# A helical minibinder against a WOR-3 zinc-binding protein

A phenylalanine in a glycine-rich loop sits near the middle of this site, flanked by hydrophobic helix faces and a few charged side chains. The target is a zinc-binding protein, or possibly one domain of it, from a candidate division WOR-3 bacterium. Every structure and binding outcome here was computed, and none was measured.

Target sequence: MMKSKKVKMSEEEKVVPKPSHETIIFACFGGLSNTGLCTGLASIEAVKELGLKKAGIGCLPSVPINNPTIYEKVKIAKRVITVDGCPFECARKVCEAGGIKISRSLVLTRDISMKKQSLAQDLTGTPKPILQYVDPADVEKAKRLIVQAITEAEGD

Starting binder: SSMGLSPEMLKAYKEEMKIAEELFGMYAEKEVKKNPNSKKTKELLAAIDEFMSESYAAMEAMQ

Backbone model:
């Protein structure tokens, strides 16, 4: 495998089938906070509920590196939503800077009143498994928010 | 770096990828145990694989 993205992901689209989703979800997935982790888990839960035809998850770092694959997915899609864990809105800002039109922009601390807790200050000793840093009730609220936003955006 | 990303951004993305692997790995394991062969479980695994594959490719491009 010689050339990275161009050879693997930039071969002619008609030669290698590409994922096709009606909505692309860009989650901030900030791994240093419960709210960031929640954006990732809730987005996967939304895809599980809606199915891959209706929703897929985009790799946010692919945007600033100008990866053709993520732009192809966005081009095929009908809409994009962003899901951010906190008011900094990393996912929204990255997508806007990359020229991606956003149908809905969600922020968990605002839209489900989630309290942000940083994982960077966790004490040593016996760290918890990472999944335990996120309350399942918050994941359920965030998932419903995402599914609702997607369903509403279908009426645009 | 070939993509013009700062060393700080590259380090942050690498750390995020390790966290994503752990989080999605644990989550997928739980879902497979509940419903090992359902269509929804297969779609979940496919979604995680797609995301992780794109993320690995992005990280490789940043190095």
């Amino acid at each position: 495998m010689m050339k990275s993205k161009k050879v693997k992901m930039s071969e002619e689209e008609k030669v290698v089938p590409k994922p096709s989703h009606e909505t692309i979800i860009f989650a901030c997935f900030g791994g240093l906070s419960n709210t960031g982790l929640c954006t990732g888990l809730a987005s996967i839960e939304a895809v599980k509920e809606l199915g891959l035809k209706k929703a897929g998850i985009g790799c946010l770092p692919s945007v600033p590196i100008n990866n053709p694959t993520i732009y192809e997915k966005v081009k095929i899609a009908k809409r994009v939503i962003t899901v951010d864990g906190c008011p900094f809105e990393c996912a929204r800002k990255v997508c806007e800077a990359g020229g991606i039109k956003i149908s809905r922009s969600l922020v968990l601390t605002r839209d489900i009143s989630m309290k942000k807790q940083s994982l960077a200050q966790d004490l040593t000793g016996t760290p918890k498994p990472i999944l335990q840093y996120v309350d399942p009730a918050d994941v359920e609220k965030a998932k419903r928010l995402i599914v609702q936003a997607i369903t509403e955006a279908e009426g645009d | 770096s070939s993509m013009g990303l700062s060393p700080e951004m590259l380090k942050a993305y690498k750390e995020e990828m390790k966290i994503a692997e752990e989080l999605f790995g644990m989550y997928a394991e739980k879902e497979v145990k509940k419903n090992p062969n359902s269509k929804k479980t297969k779609e979940l695994l496919a979604a995680i694989d797609e995301f992780m594959s794109e993320s690995y490719a992005a990280m490789e491009a940043m190095q």

The 63-residue binder laid two helices across the site, with its Ala20, Leu23 and Phe24 gathered around that phenylalanine, target Phe29. Each variant was made from the current lead and compared with it. Edits always name binder residues.

## The Leu131 edge and the central aromatics

The first edit, p.Lys30Leu, replaced a helix 1 lysine that rested against target Leu131. The variant was predicted to bind more tightly and became the current lead. Leu30 only grazed Leu131, while new contacts appeared farther away, including binder Met17 with target Pro61. Leucine may suit this greasy edge better, but the local contacts did not explain the gain.

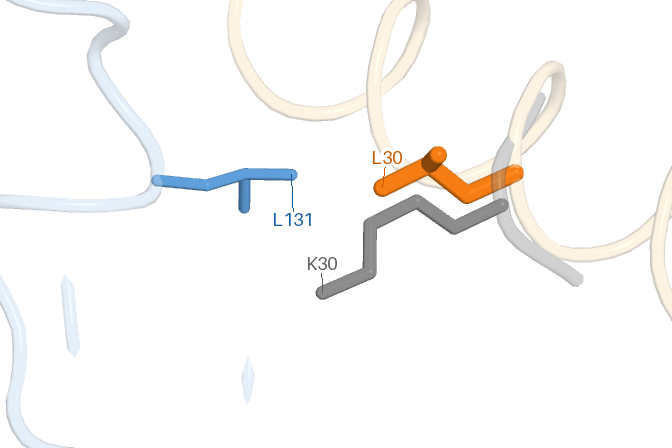
The p.Lys30Leu edit beside target Leu131, with the old side chain gray, the new one orange and target residues blue. Only one of the repeated predictions is pictured each time, with dashes for its possible hydrogen bonds; some don't hold up in repeat predictions, and the text doesn't count them.

Next, p.Tyr27Asn + p.Phe51Asp changed two aromatics. Binder Tyr27 lay against target Ile44 and hydrogen-bonded to target Glu45, while binder Phe51 covered target Phe29, Ile57, Gly58 and Cys59. The pair came out far behind in the prediction, and the binder could not be placed reliably. Small polar groups probably made poor substitutes on these largely nonpolar surfaces, though this variant could not separate the two edits.

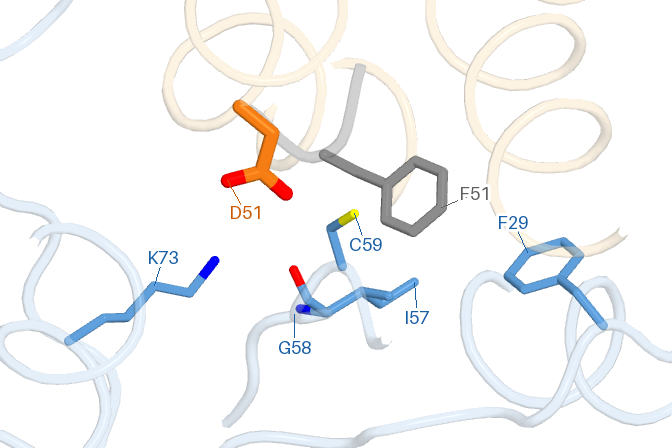
The p.Phe51Asp edit, with the variant laid onto the earlier design's pose, near target Phe29, Ile57, Gly58, Cys59 and Lys73.

## The glycine-rich loop, Lys73 and Glu45

Binder Glu16 only brushed the target loop from Cys28 to Gly31. With p.Glu16Ser, predicted binding was essentially unchanged, and the current lead stayed. The serine hydrogen-bonded to the backbone of target Phe29, perhaps merely replacing a bond to water.

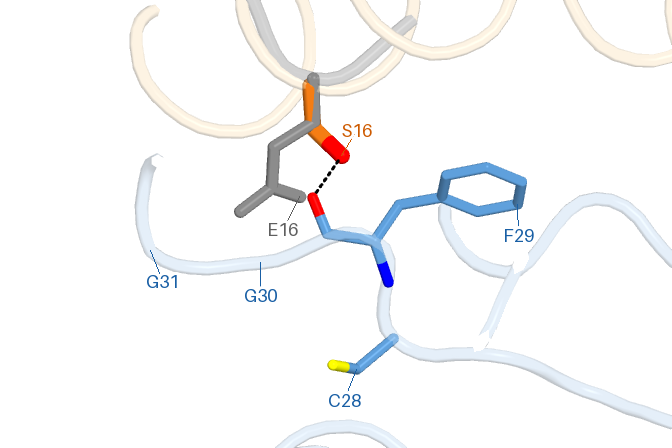
The p.Glu16Ser edit beside target Cys28, Phe29, Gly30 and Gly31.

On helix 2, p.Glu54Met replaced a glutamate that formed a salt bridge with target Lys73 and a hydrogen bond to the target's Cys59 backbone. This variant was predicted to bind much more weakly. Methionine touched target Cys59, Thr69, Ile70 and Lys73 but made neither polar interaction. The extra nonpolar contact apparently could not make up for the carboxylate.

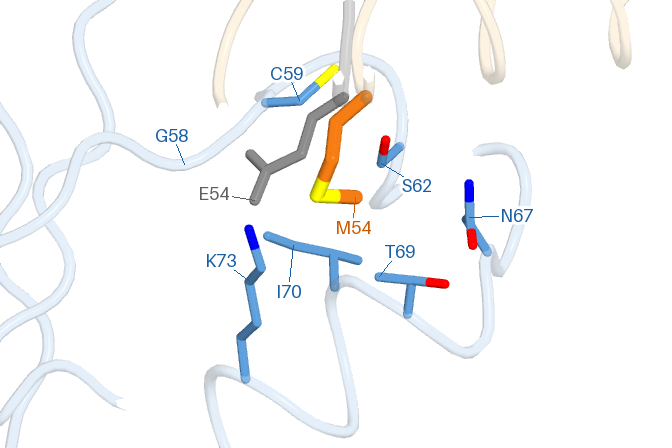
The p.Glu54Met edit among target Cys59, Thr69, Ile70 and Lys73.

The edit p.Tyr27Ile returned to the tyrosine that met target Ile44 and Glu45, and it was predicted to diminish binding. Isoleucine lay against target Leu41 and Ile44, but the hydrogen bond to Glu45 was gone, as was binder Leu23's contact with target Ile130. Tyrosine probably suits this boundary because it offers a ring to the hydrophobic side and a hydroxyl to the acid.

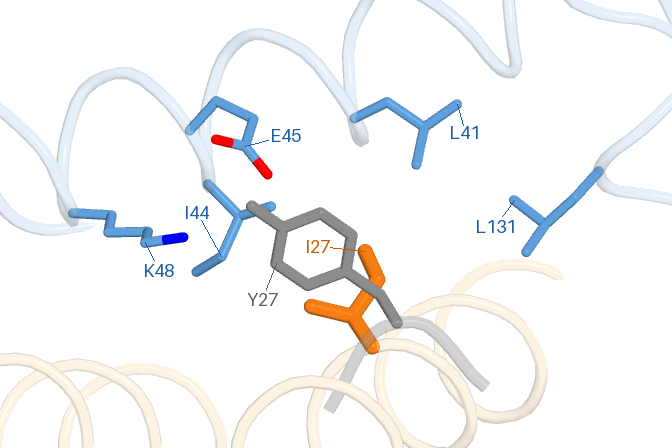
The p.Tyr27Ile edit near target Leu41, Ile44 and Glu45.

## The N-terminus and the hydrophobic center

Binder Ser1 had no consistent partner on the target. Changing it with p.Ser1Gln left the prediction about level, so the edit was not kept. Glutamine reached target Gly98, while binder Glu54 lost some contact with target Lys73. A touch from a presumably mobile terminus seemed to count for little.

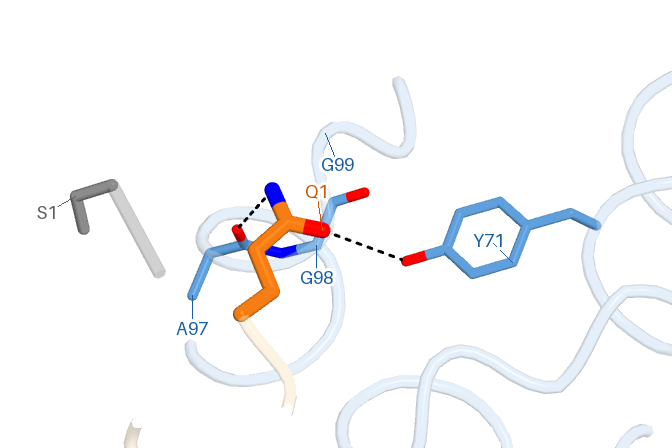
The p.Ser1Gln edit near target Ala97, Gly98 and Gly99, with the old binder laid onto the new pose.

In p.Ile19Ala + p.Leu23Ala, two helix 1 side chains were shortened. Ile19 had skimmed target Gly31, Leu37 and Ile130, whereas Leu23 nestled among target Phe29, Leu37, Leu41, Ile130 and Leu131. The variant fell far behind in the prediction. Ala19 met target Gly31, and Ala23 kept only faint contact with target Leu37, Ile130 and Leu131. An underfilled hollow at position 23 was the likeliest cause, although neither edit was tried alone.

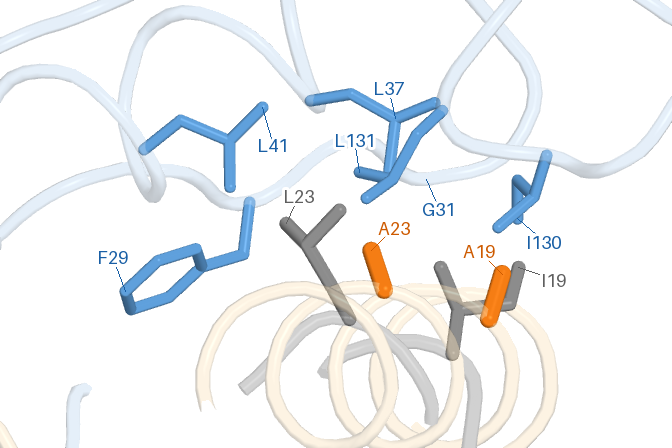
The p.Ile19Ala + p.Leu23Ala edits facing target Phe29, Gly31, Leu37, Leu41, Ile130 and Leu131.

Binder Met17, which leaned on target Pro61, was changed by p.Met17Tyr. The result was predicted to bind more weakly. Tyrosine found no stable partner, and binder Tyr13 lost target Pro64, although binder Met59 and Met62 now reached target Pro61. A flexible methionine may fit beside the proline more easily than a rigid ring.

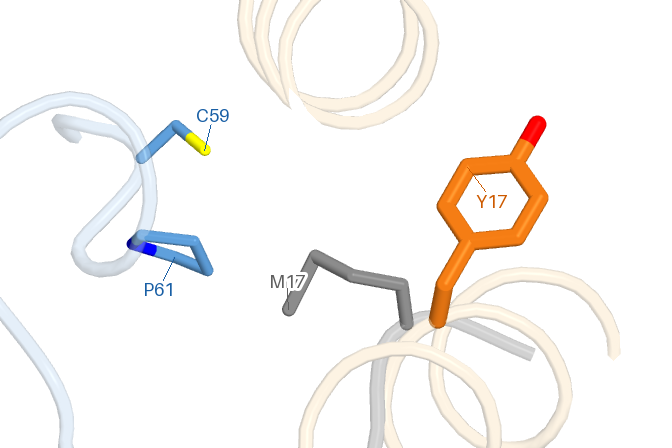
The p.Met17Tyr edit beside target Cys59 and Pro61.

The edit p.Phe51Thr altered only the ring covering target Phe29 and Ile57 through Cys59. It was predicted to diminish binding sharply, and no dependable arrangement of the complex emerged. Together with the earlier aspartate variant, this suggested that the patch needs a large hydrophobic side chain, since the target's Gly58 leaves space that a short residue cannot fill.

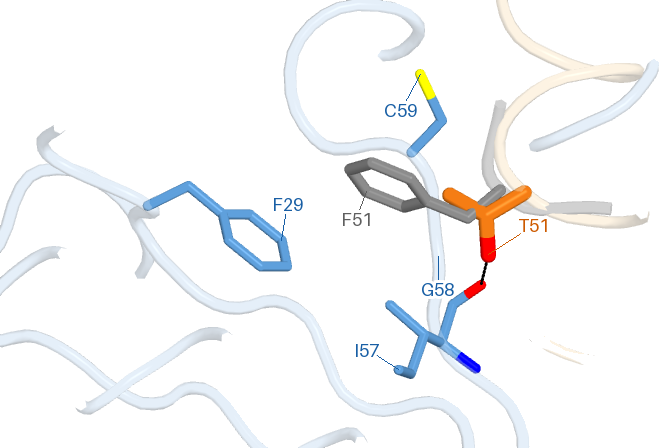
The p.Phe51Thr edit opposite target Phe29, Ile57, Gly58 and Cys59.

## His21, Lys73 and the Ile65 loop

Two helix 2 glutamates changed in p.Glu43Trp + p.Glu50Asp. Glu43 touched target Leu52, while Glu50 lay against target Pro19, hydrogen-bonded to target His21 and paired with target Lys73. Much weaker binding was predicted. Trp43 met target Lys48 and Gly51 instead, and binder Lys40 lost its hydrogen bond to the Lys48 backbone. Asp50 kept only the salt bridge. It may have been too short to serve both polar partners, but the tryptophan could also have been responsible.

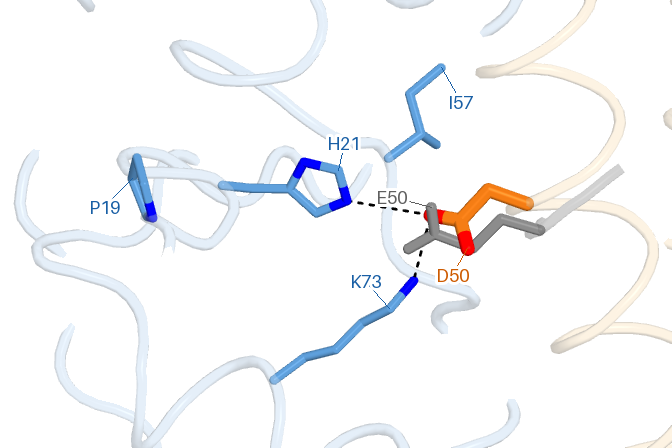
The p.Glu50Asp edit near target Pro19, His21 and Lys73.

Near the binder's C-terminus, p.Ala61Gln lengthened a residue that just reached target Ile65. Predicted binding hardly moved, and the alanine was retained. Glutamine settled against Ile65 and hydrogen-bonded to target Asn67, but binder Ala58 lost target Pro61, so gains and losses may have cancelled.

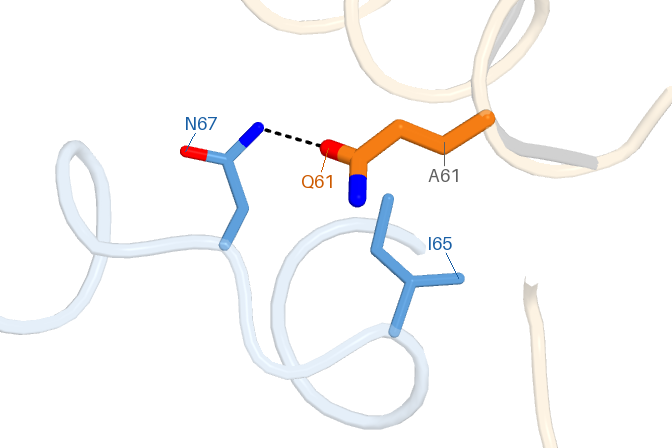
The p.Ala61Gln edit beside target Ile65 and Asn67.

With p.Glu50Gln, the residue spanning target Pro19, His21 and Lys73 kept its length and gave up its charge. This variant came out far behind in the prediction, with no trustworthy placement on the target. Glutamine can still form hydrogen bonds, so the result pointed to a need for negative charge beside Lys73.

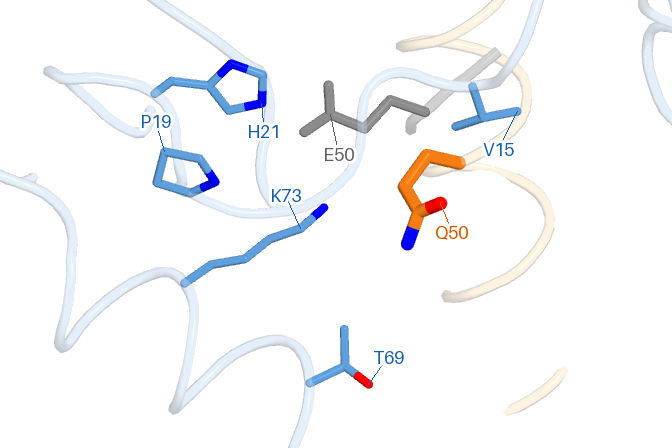
The p.Glu50Gln edit near target Pro19, His21 and Lys73.

## Pro61 and the Pro129 to Leu131 segment

Binder Ala58 touched only target Pro61. The edit p.Ala58Phe was predicted to boost binding and was carried into the current lead. The ring contacted both Pro61 and target Ile65, probably covering hydrophobic surface that alanine had left open. Elsewhere, binder Glu16 gained target Gly30 and binder Tyr13 lost target Pro64.

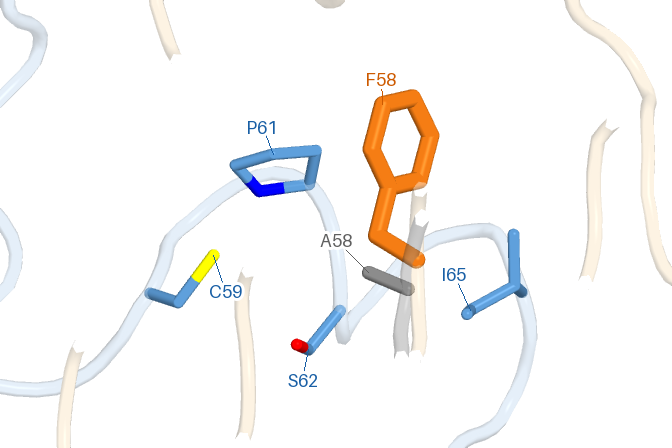
The p.Ala58Phe edit beside target Pro61, Ser62 and Ile65.

That ring against target Pro61 and Ile65 was then enlarged by p.Phe58Trp. The variant was predicted to bind far more weakly. Tryptophan kept both partners and added a hydrogen bond to the Pro61 backbone, but binder Leu5, Glu16 and Leu23 lost interactions with target Pro64, Gly31 and Leu37, respectively. The larger ring may have nudged the whole binder out of position.

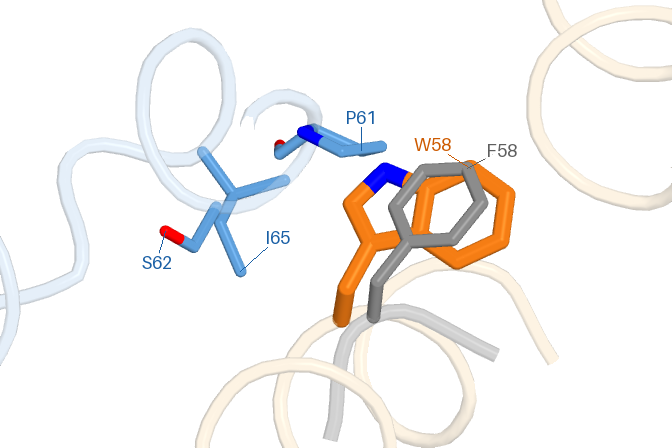
The p.Phe58Trp edit beside target Pro61, Ser62 and Ile65.

The pair p.Tyr13Met + p.Met26Glu changed opposite ends of the helix 1 interface, where Tyr13 touched target Pro61 and Met26 touched target Pro129 and Leu131. It came out ahead in the prediction, and both edits joined the current lead. Met13 spread across target Leu60, Pro61 and Pro64. Glu26 lay along target Pro129 to Leu131 and hydrogen-bonded to the backbone of Ile130 and Leu131, plausibly at exposed amide groups. Either edit, or both, could have supplied the gain.

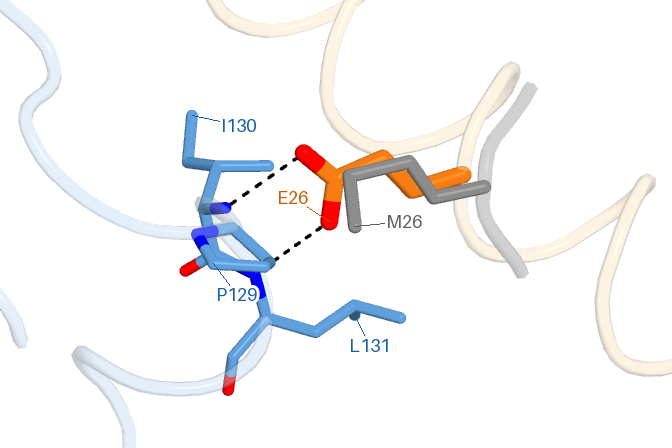
The p.Met26Glu edit alongside target Pro129, Ile130 and Leu131.

## The Ile44 helix and the loops around Phe29

In p.Ser1Thr + p.Leu44Phe, the old serine grazed target Asn66 and the old leucine sat against target Ile44 and Lys48. Predicted binding weakened. Thr1 made no lasting contact. Phe44 kept the leucine's partners, but binder Glu26 lost its hydrogen bond to the backbone of target Leu131. Since position 1 had tolerated glutamine, the added bulk at position 44 was the more likely cause, though it was not isolated.

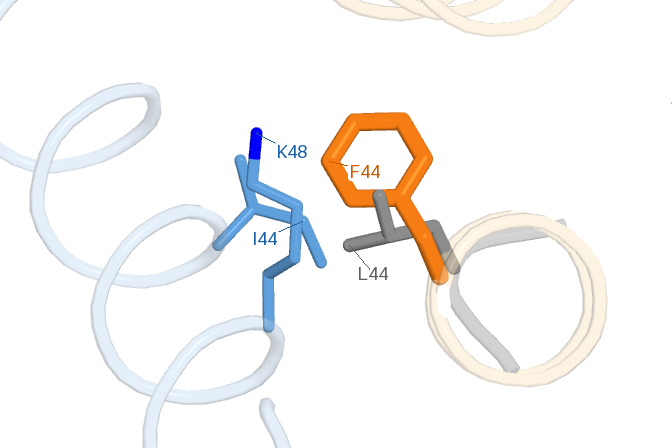
The p.Leu44Phe edit against target Ile44 and Lys48.

Next came p.Ala20Met + p.Phe58Ala, which enlarged a residue facing target Phe29 and removed the ring on target Pro61 and Ile65. Together they were predicted to diminish binding greatly. Met20 still touched only Phe29, and Ala58 kept only Pro61. Undoing the earlier phenylalanine gain probably contributed, and methionine may also have crowded Phe29.

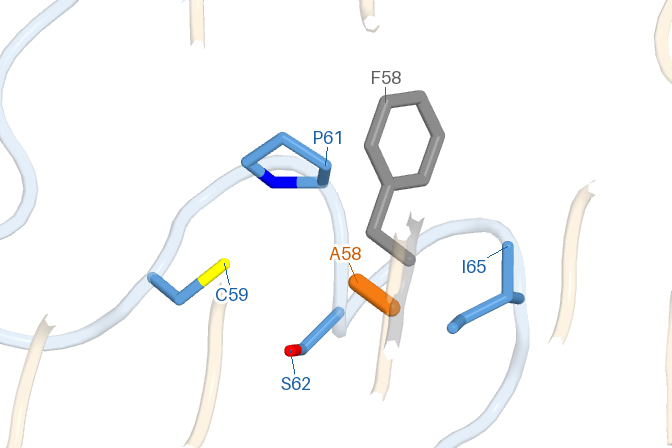
The p.Phe58Ala edit beside target Pro61, Ser62 and Ile65.

The variant p.Ser1Gly + p.Leu44Lys again changed the serine near target Asn66 and the leucine on target Ile44 and Lys48. It finished well behind in the prediction, a large loss. Gly1 only brushed target Ala97. Lys44 kept the leucine's partners and formed a salt bridge with target Glu45, but it brought a positive charge close to target Lys48. Repulsion and a charge beside Ile44 may have outweighed the bridge, although the glycine's share was unknown.

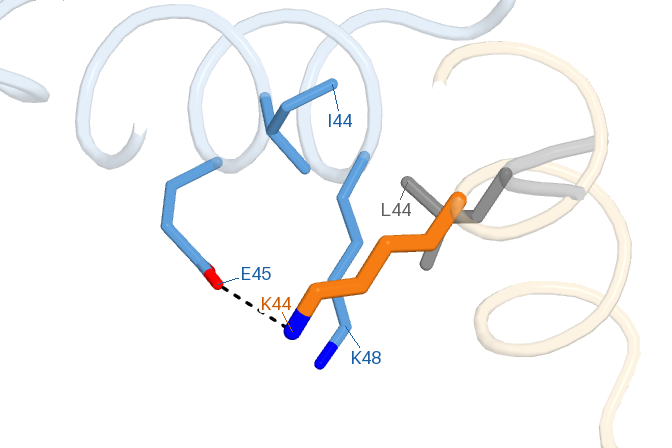
The p.Leu44Lys edit near target Ile44, Glu45 and Lys48.

By this stage, binder Glu16 touched target Phe29 and Gly30 and hydrogen-bonded to the target's Gly31 backbone. With p.Glu16Thr, the variant was predicted to bind about as well, and the current lead stood. Threonine retained only the Phe29 contact. As with serine earlier, the exact interactions here seemed to matter little.

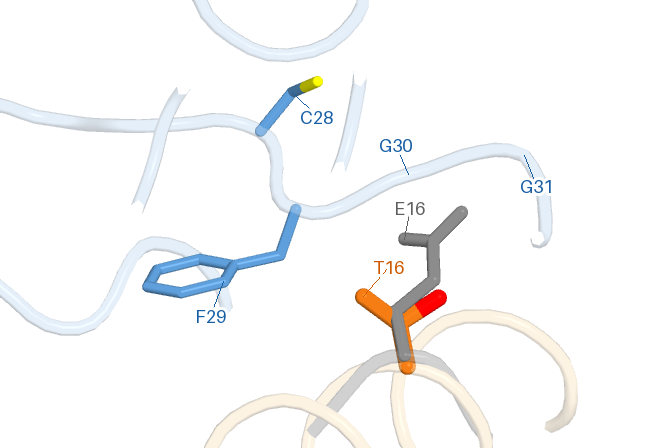
The p.Glu16Thr edit beside target Cys28, Phe29, Gly30 and Gly31.

## The complex as a whole

The best design carried p.Tyr13Met + p.Met26Glu + p.Lys30Leu + p.Ala58Phe. It was predicted to bind far more tightly than the starting binder, and its interface was modelled with confidence.

Final binder: SSMGLSPEMLKAMKEEMKIAEELFGEYAELEVKKNPNSKKTKELLAAIDEFMSESYAFMEAMQ

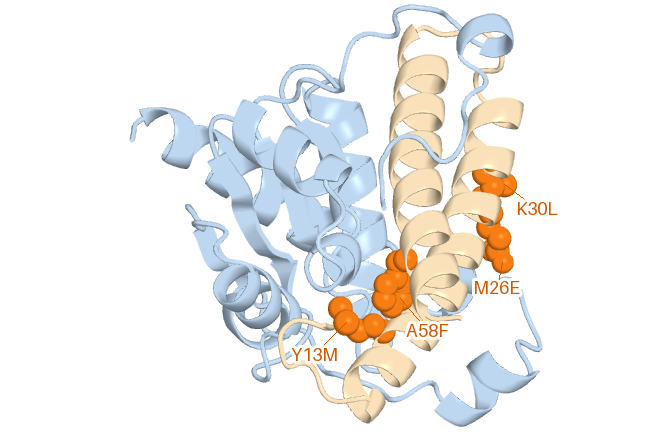
The whole final complex, with the target pale blue, the binder pale orange and the side chains that differ from the start shown as orange spheres.

The predictions favored a hydrophobic center on target Phe29, with binder Phe51 over the adjoining strand and, less directly tested, binder Leu23 in the neighboring hollow. They strongly favored glutamates at binder positions 50 and 54, both paired with target Lys73 and each holding a second polar partner. Tyrosine suited binder position 27, where the target's Ile44 meets its Glu45.

Around that center, they favored methionine at binder position 17, leucine at 30 and phenylalanine at 58, where alanine seemed too small and tryptophan too large. Binder Met13 and Glu26 were favored as a pair, while positions 1, 16 and 61 tolerated the single edits tried. On this computed evidence, a binder should avoid shrinking the central hydrophobic residues, neutralizing either acid beside target Lys73 and, more tentatively, replacing its Leu44 with a bulkier or positively charged side chain.